Scientist: How does a nanobody grip a surface that mixes exposed hydrophobic side chains with lysines, arginines and acidic groups? That is the problem posed by this site on a bacterial DUF6883 domain-containing protein.

The target is: MKLPNAEQLVVGREKIEDYLLNPTHRYGASKAHCFGQFGFRAEHWELLAQSLREHGQLHEVTKVKQSVFGPRYEVDGTLPAPDGRTPRVRTVWQHDRGQQLAPRLVTAYPLEEVEP

The starting nanobody is: QVQLVESGGGPVEAGGSLRLSCAASGRDFDRLTMAWFRQAPGKEREFLSVLYASDGYISIADSVKGRFTMSRDPAKITVYLQMNGLKPEDTAVYYCAAFDEDDDDYGDYGEDDGDWGQGTQVTVSS

Computed backbone of the complex, before any changes:
């Protein structure tokens, strides 16, 4: 099963710049460190955003959780990185309740420990 | 656990406005995803709006889009629901809810996973 409307997946600029690539985020800084080690940079937020969109389009849904805010989908698979590695990554998507938009990226993180 | 106190409800004439407030107390305010719901008599609880902690994204239900807006004060300890153009069908008890953001466990946003306020009554007269 693939994500619904996968061709139109939403990855917000603020999700990348303020959270996933923000090394001073109060609880997301470890994710920014990991993606930074793979060569992703906040100055080029569009590259990570596009890579995560493609991840959600390419790989199958591995888990669906219901929430008061709408269904959440977990997608596991490889994410080609700027430094040449292809880590296995989980992307998490939310189909926000009360809207007709495609799923929106909630978070992403490697499934395995990152080697320096 | 987070304690939530809603205020700002009351009677209002149709076409009027109200601003609801929800003060959150406790720790880790920066990790709180905050939401507004309402429940009219004999109906199921209705999602209205959410402000996600991670990036500040706001989602508003289509049923109230354009009339209701959600915001947070700069100190991030209070969230607001601005309600404009109120109609009799907006009559309900309005609830604030808070969900502790955990990157590994955010999919547990069931009704039992959040902290809920006691609610504030909004009554819209024609």
């Amino acid at each position: 099963m693939k994500l619904p409307n996968a061709e139109q997946l939403v990855v917000g600029r603020e999700k990348i710049e303020d959270y996933l690539l923000n090394p001073t985020h109060r609880y997301g800084a470890s994710k920014a460190h990991c993606f930074g080690q793979f060569g992703f940079r906040a100055e080029h937020w569009e590259l990570l955003a596009q890579s995560l969109r493609e991840h959600g389009q390419l790989h199958e849904v591995t888990k669906v959780k219901q929430s008061v805010f709408g269904p959440r989908y977990e997608v596991d698979g490889t994410l080609p990185a700027p430094d040449g590695r292809t880590p296995r990554v989980r992307t998490v998507w939310q189909h926000d309740r009360g809207q007709q938009l495609a799923p929106r990226l909630v978070t992403a993180y490697p499934l395995e420990e990152v080697e320096p | 656990q987070v304690q939530l106190v809603e205020s700002g409800g009351g009677p209002v004439e149709a076409g009027g406005s109200l601003r609801l407030s929800c003060a959150a107390s406790g720790r880790d305010f920066d990790r709180l995803t905050m939401a507004w719901f309402r429940q009219a008599p004999g109906k199921e609880r209705e999602f209205l709006s959410v402000l996600y902690a991670s990036d500040g994204y706001i989602s508003i239900a289509d049923s109230v889009k354009g009339r209701f807006t959600m915001s947070r004060d700069p100190a991030k300890i209070t969230v607001y629901l601005q309600m404009n153009g109120l109609k009799p069908e907006d009559t309900a008890v309005y609830y604030c809810a808070a969900f502790d953001e955990d990157d590994d466990d955010y999919g547990d946003y069931g009704e039992d996973d959040g902290d809920w306020g006691q609610g504030t009554q909004v009554t819209v007269s024609s």

Colleague: It has to cover nonpolar patches without burying charges unpaired. Every structure and binding effect we discuss is computed, not measured. Numbering runs sequentially along each chain, not by an antibody scheme.

Scientist: What is Asp103Tyr, in the binder's CDR3, predicted to do to binding?

Colleague: It impairs predicted binding. Asp103 only grazes the target's Tyr27 and Lys31, whereas tyrosine rests on Tyr19 and Tyr27 and makes a backbone hydrogen bond to Lys31. But the binder's Asp30, Ser54 and Glu101 lose contacts with target Arg26 or Tyr27, which may outweigh the gains. The starting sequence remains the working design.

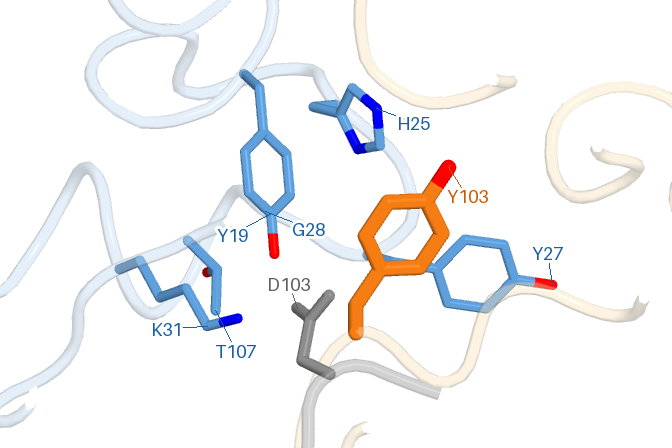
Asp103Tyr, with the old side chain gray, the new one orange, and target residues including Tyr19, Tyr27 and Lys31 blue. Here and below, any dashes link polar atoms that lie close in one sampled model; a bond that most other predictions lack is treated as absent in the text.

Scientist: Can Asp55Tyr, in CDR2, be expected to benefit engagement of the target?

Colleague: No, it is predicted to be highly detrimental. Asp55 lies against the target's helical Glu14 and Lys15, forming a salt bridge with the lysine. Tyrosine removes that charge and adds bulk, and this candidate cannot be placed reliably on the target.

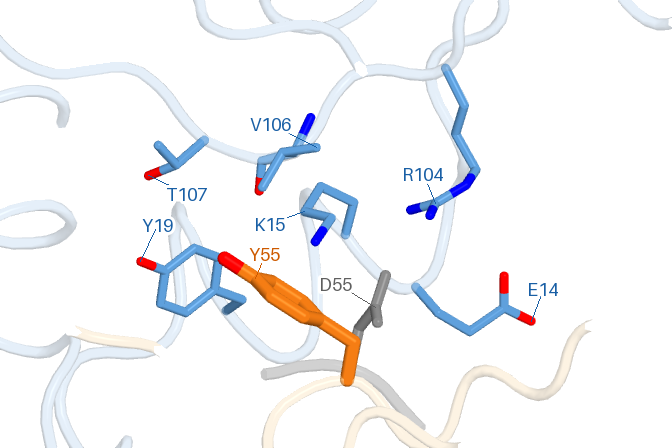
Asp55Tyr, laid onto the earlier design's pose, with target Glu14, Lys15 and Arg104.

Scientist: What is the prediction for complex formation with Ser59Arg, also in CDR2?

Colleague: It is predicted to be disfavoured. Ser59 touches target Asp96 and hydrogen-bonds to Gln99. Arginine forms a salt bridge with Asp96 and hydrogen bonds to the target backbone at Phe69 and Arg97. These apparent gains do not explain the result.

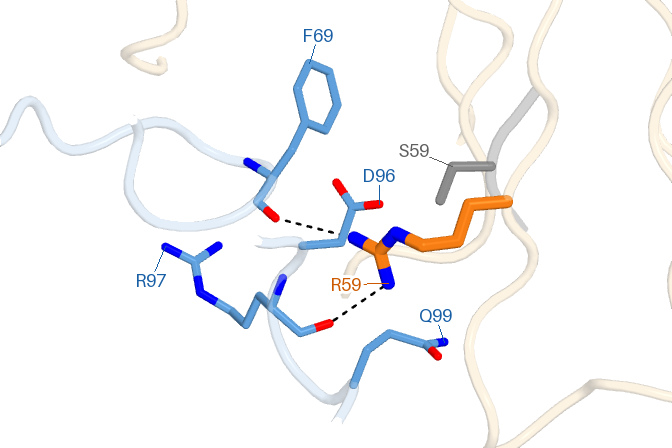
Ser59Arg with target Phe69, Asp96, Arg97 and Gln99.

Scientist: Does Ala53Tyr, in the same loop, impair modelled binding?

Colleague: Yes, modelled binding is impaired. Alanine scarcely reaches target Tyr27, while the new ring lies against His25 and Tyr27. However, the binder's Asp30, Arg31 and Ser54 lose contacts with that target loop, suggesting that the bulk disturbs its neighbours.

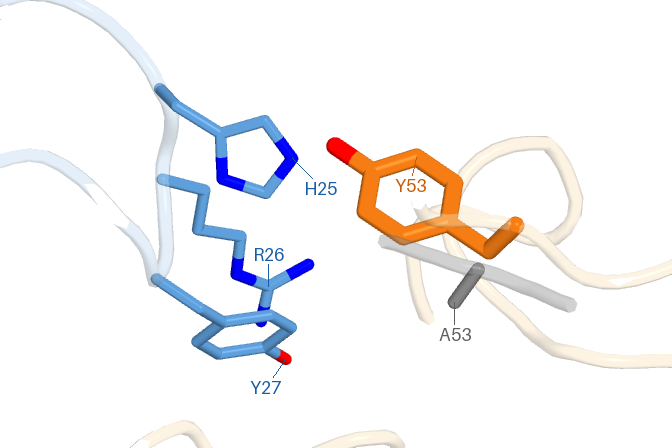
Ala53Tyr with target His25, Arg26 and Tyr27.

Scientist: Is predicted binding enhanced by Tyr106Asp, in CDR3?

Colleague: Yes, it is predicted to be enhanced, and this candidate becomes the working design. Tyr106 sits against target Arg72, Val92 and Thr107, with a backbone hydrogen bond to Arg72. Aspartate only brushes Arg72 and Thr107, while binder Ala53 settles onto target Tyr27. A small acid may suit these basic surroundings, though direct contacts do not establish that.

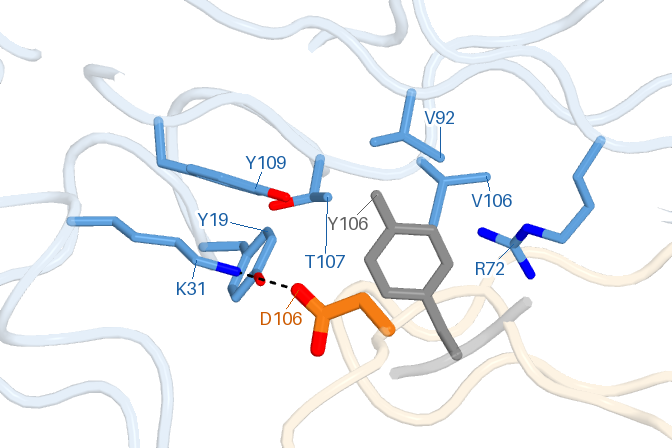
Tyr106Asp with target Lys31, Arg72, Val92 and Thr107.

Scientist: Does Asp55Arg show higher computed affinity than the working design?

Colleague: No, computed affinity is greatly diminished, and no dependable bound arrangement emerges. The acid that pairs with target Lys15 becomes a positive group, so repulsion plausibly compounds the loss of the salt bridge.

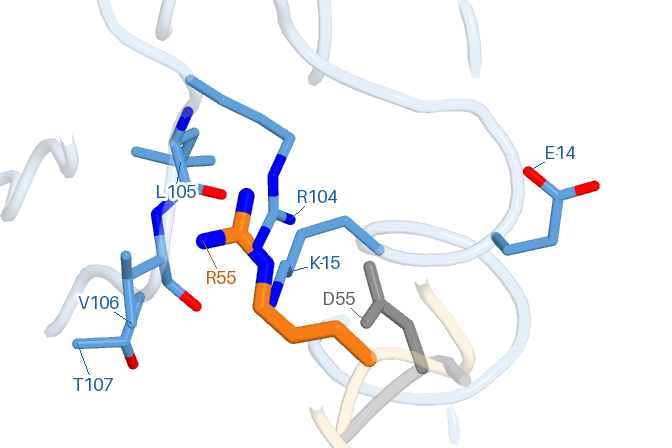
Asp55Arg, laid onto the earlier design's pose, with target Glu14, Lys15 and Arg104.

Scientist: What does Phe99Tyr, in CDR3, do to predicted binding?

Colleague: It leaves predicted binding about the same. Either ring covers target Val68 and Phe69, so the hydroxyl seems to add little. The working design keeps phenylalanine.

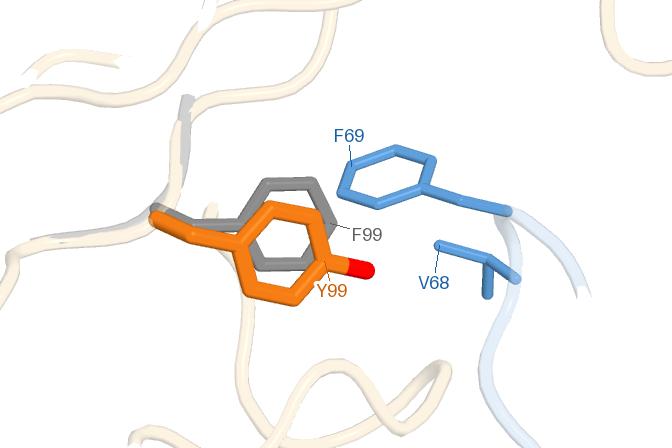
Phe99Tyr with target Val68 and Phe69.

Scientist: Can Asp55Trp be regarded as beneficial for modelled engagement?

Colleague: No, it is strongly detrimental in the model, and the binder's placement is uncertain. Tryptophan cannot replace the salt bridge to target Lys15. Like tyrosine and arginine, it both removes the acid and adds bulk, so either change could be responsible.

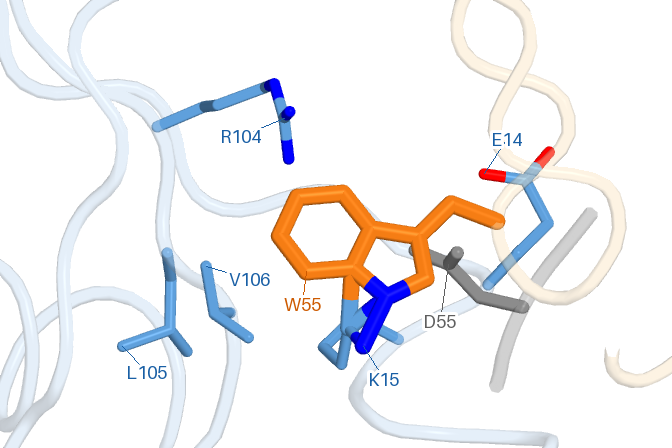
Asp55Trp with target Glu14, Lys15 and Arg104.

Scientist: How is Ser54Tyr, next door in CDR2, expected to affect complex formation?

Colleague: Complex formation is predicted to be strongly disfavoured. Ser54 hydrogen-bonds to target Lys15, nestles against Tyr19, and makes backbone hydrogen bonds to His25 and Tyr27. Tyrosine keeps the His25 bond and leans on Tyr27 but gives up the rest. The space appears to suit a small polar residue.

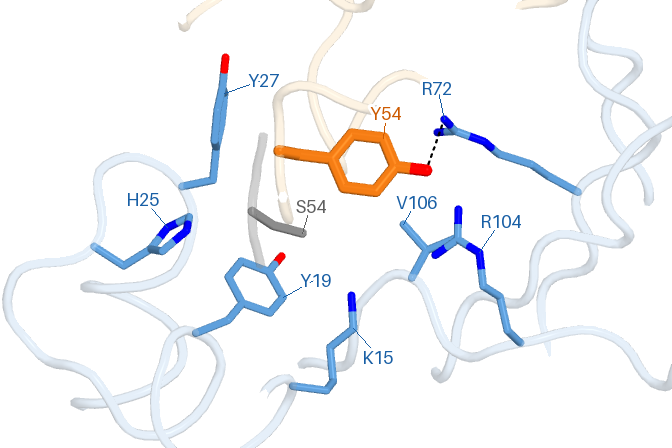
Ser54Tyr with target Lys15, Tyr19, His25 and Tyr27.

Scientist: Is Glu101Val, in CDR3, predicted to impair binding?

Colleague: Yes, predicted binding is impaired. Glutamate lies along target Tyr27, which the shorter, branched valine hardly reaches. Binder Ala53 also loses its contact with that ring, so reach may matter here.

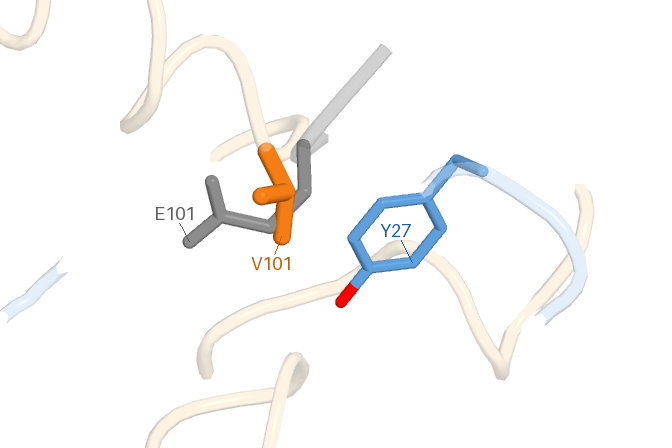
Glu101Val with target Tyr27.

Scientist: Is modelled binding enhanced by Arg31Ser, in CDR1?

Colleague: No, it is diminished in the model. Both residues touch target Tyr27, but with serine, binder Ala53 loses its packing there. The longer side chain may help organise this edge of the interface.

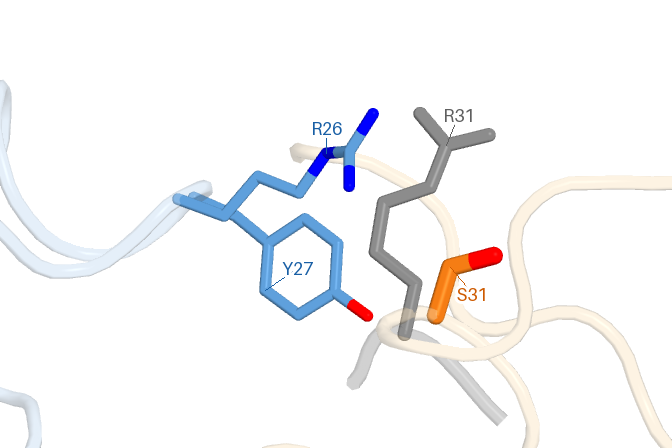
Arg31Ser with target Arg26 and Tyr27.

Scientist: Does Tyr57Asp, in CDR2, raise predicted affinity over the working design?

Colleague: No, predicted affinity falls sharply. Tyr57 rests against target Arg104, whereas the aspartate candidate has no trustworthy docked position. An acid might seem a natural partner for arginine, but aspartate probably lacks the ring's reach and broad face.

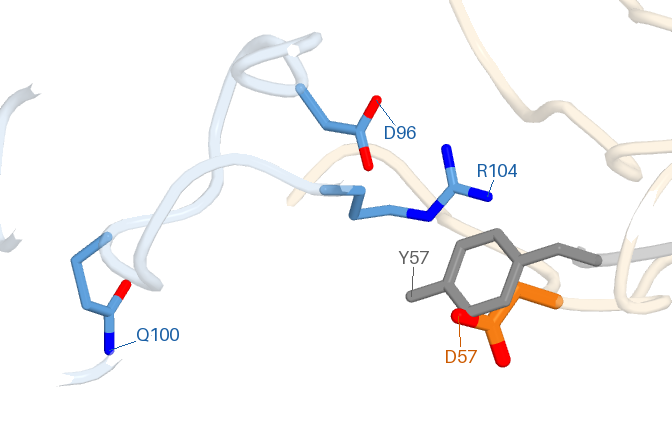
Tyr57Asp with target Asp96, Gln100 and Arg104.

Scientist: What does Tyr52Glu, also in CDR2, do to computed binding?

Colleague: It enhances computed binding and joins Tyr106Asp in the working design. Tyr52 contacts target Phe69 and Arg104 and hydrogen-bonds to Asp96. Glutamate stays against Arg104 and adds a salt bridge to it, while binder Asp55 gains a hydrogen bond to the backbone of target Lys15. Charge pairing plausibly more than repays the lost contact with Phe69.

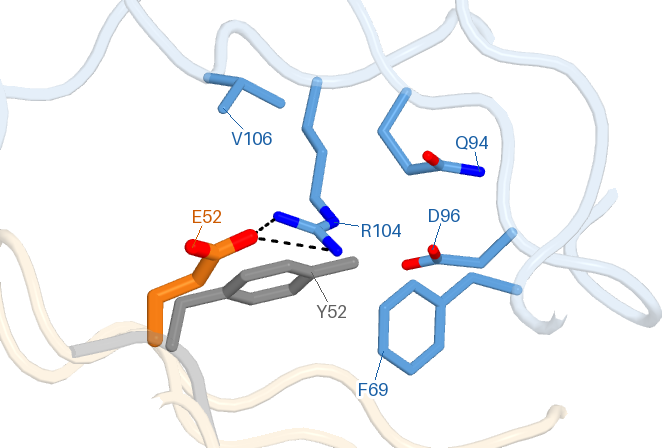
Tyr52Glu with target Phe69, Asp96 and Arg104.

Scientist: Can Arg31Lys be expected to benefit engagement?

Colleague: No, it is predicted to be inconsequential, so arginine stays. Lysine preserves the contact with target Tyr27 and also touches Arg26. Taken with the serine result, this suggests that either long, basic side chain serves.

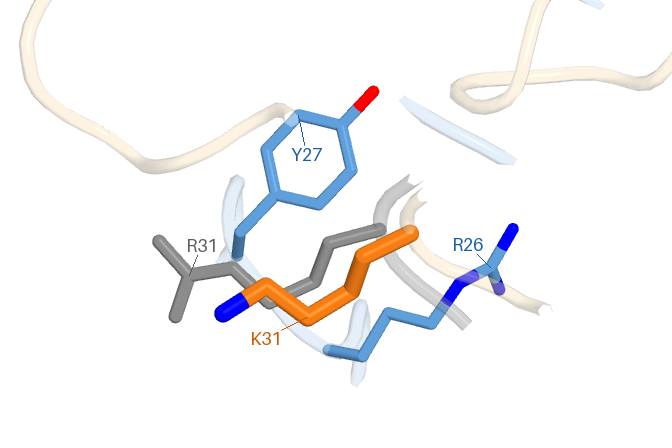
Arg31Lys with target Arg26 and Tyr27.

Scientist: What outcome is predicted for complex formation with Ala53Glu?

Colleague: It is predicted to be heavily disfavoured. In the working design, Ala53 touches target Tyr27 and makes a backbone hydrogen bond to Arg26. Glutamate trades that bond for a salt bridge to Arg26, and binder Glu101 comes away from Tyr27. As with tyrosine here, extra size may cost more than a new contact returns.

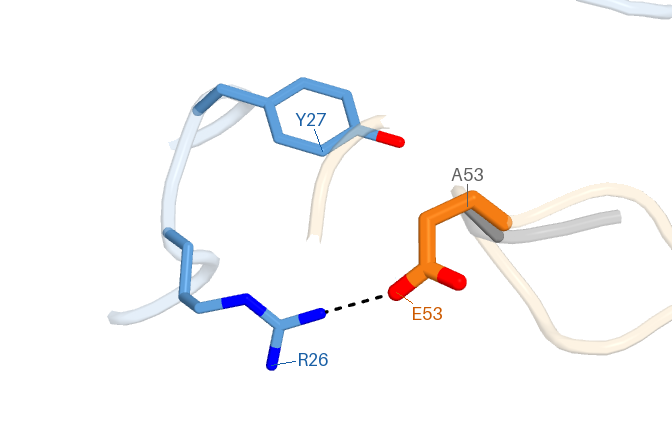
Ala53Glu with target Arg26 and Tyr27.

Scientist: Does Ser54Pro impair predicted binding?

Colleague: Yes, predicted binding is severely impaired. Proline touches target Tyr19 and Tyr27 and retains the backbone bond to His25, but the hydrogen bonds to Lys15 and Tyr27 disappear. It has neither a hydroxyl nor a backbone NH. Tyrosine loses the same bonds, which points to their importance.

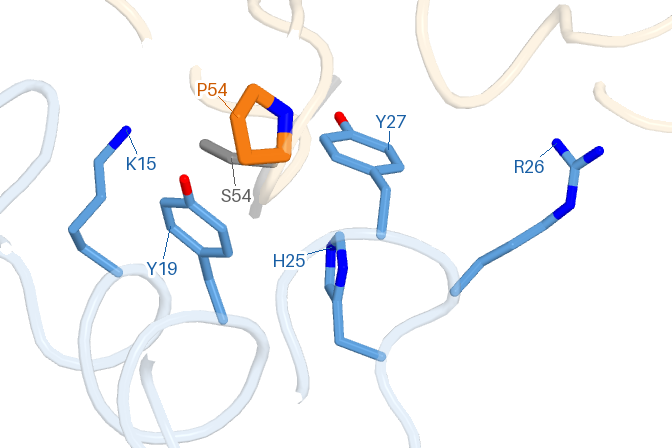
Ser54Pro with target Lys15, Tyr19, His25 and Tyr27.

Scientist: With Glu52 now in the binder, is modelled binding enhanced by Tyr57Asp?

Colleague: No, modelled binding is again greatly diminished. The ring's contact with target Arg104 is lost, and aspartate finds no lasting partner. The ring seems to matter in both backgrounds.

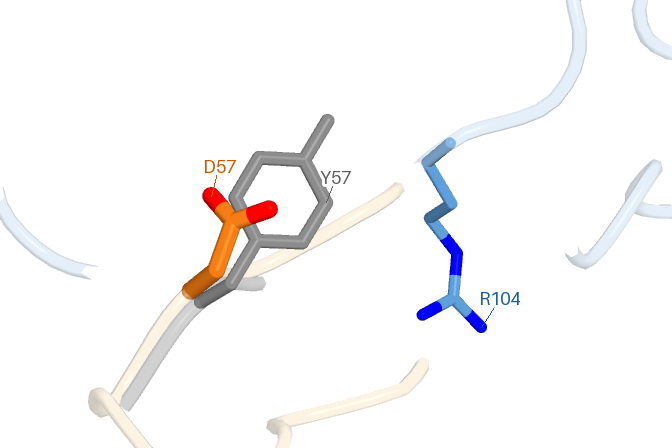
Tyr57Asp with target Arg104.

Scientist: Does Ser59Asn show greater predicted affinity than the working design?

Colleague: No, predicted affinity is comparable. Ser59 now hydrogen-bonds to target Asp96 and Gln99, whereas asparagine touches Asp96 and bonds to the backbone of Arg97. With nearby contacts both gained and lost, it looks like an even exchange, and serine stays.

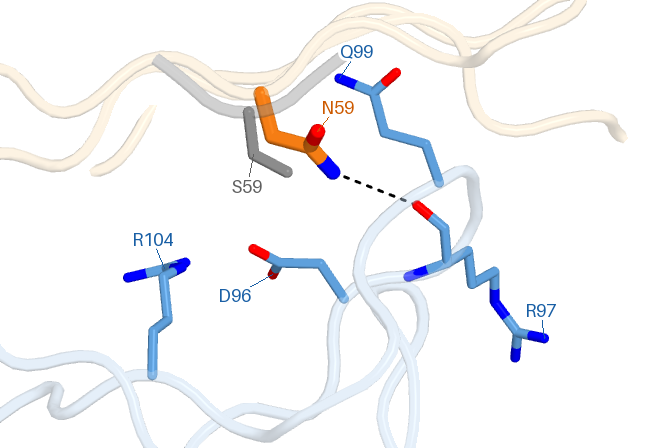
Ser59Asn with target Asp96, Arg97 and Gln99.

Scientist: Which design comes out best overall?

Colleague: Tyr52Glu/Tyr106Asp, which has a confidently modelled interface and is predicted to bind far better than the starting nanobody.

Its sequence is: QVQLVESGGGPVEAGGSLRLSCAASGRDFDRLTMAWFRQAPGKEREFLSVLEASDGYISIADSVKGRFTMSRDPAKITVYLQMNGLKPEDTAVYYCAAFDEDDDDDGDYGEDDGDWGQGTQVTVSS

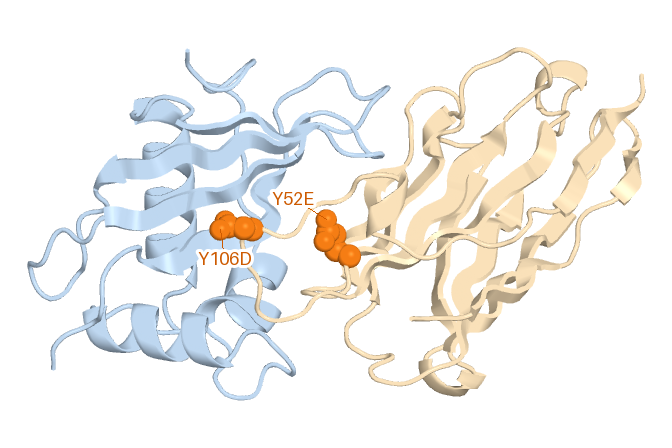
The whole final complex, with the target pale blue, the binder pale orange and the Tyr52Glu/Tyr106Asp side chains as orange spheres.

Scientist: So what does this target want from a binder?

Colleague: The predictions favour a closely fitted CDR2. That means Glu52 and the ring of Tyr57 against target Arg104, Asp55 paired with target Lys15, and small residues at 53 and 54, with serine's hydrogen bonds intact. Binder position 59 accepts serine or asparagine, and position 106 does better with aspartate than with tyrosine.

Around target Tyr27, they favour long binder side chains: glutamate at 101, and arginine or lysine at 31. The target's hydrophobic Val68 and Phe69 are covered by binder residues including Phe37, Phe47, Val50, Phe99 and Tyr109. Of these only position 99 is varied, and it accepts tyrosine too.

The predictions argue against enlarging binder positions 53 to 55, putting proline at 54 or arginine at 59, swapping the ring at 57 for aspartate, or placing tyrosine at 103. Acids help only at particular positions, and even a new salt bridge can come with weaker predicted binding, so each gain has to be weighed against the fit around it.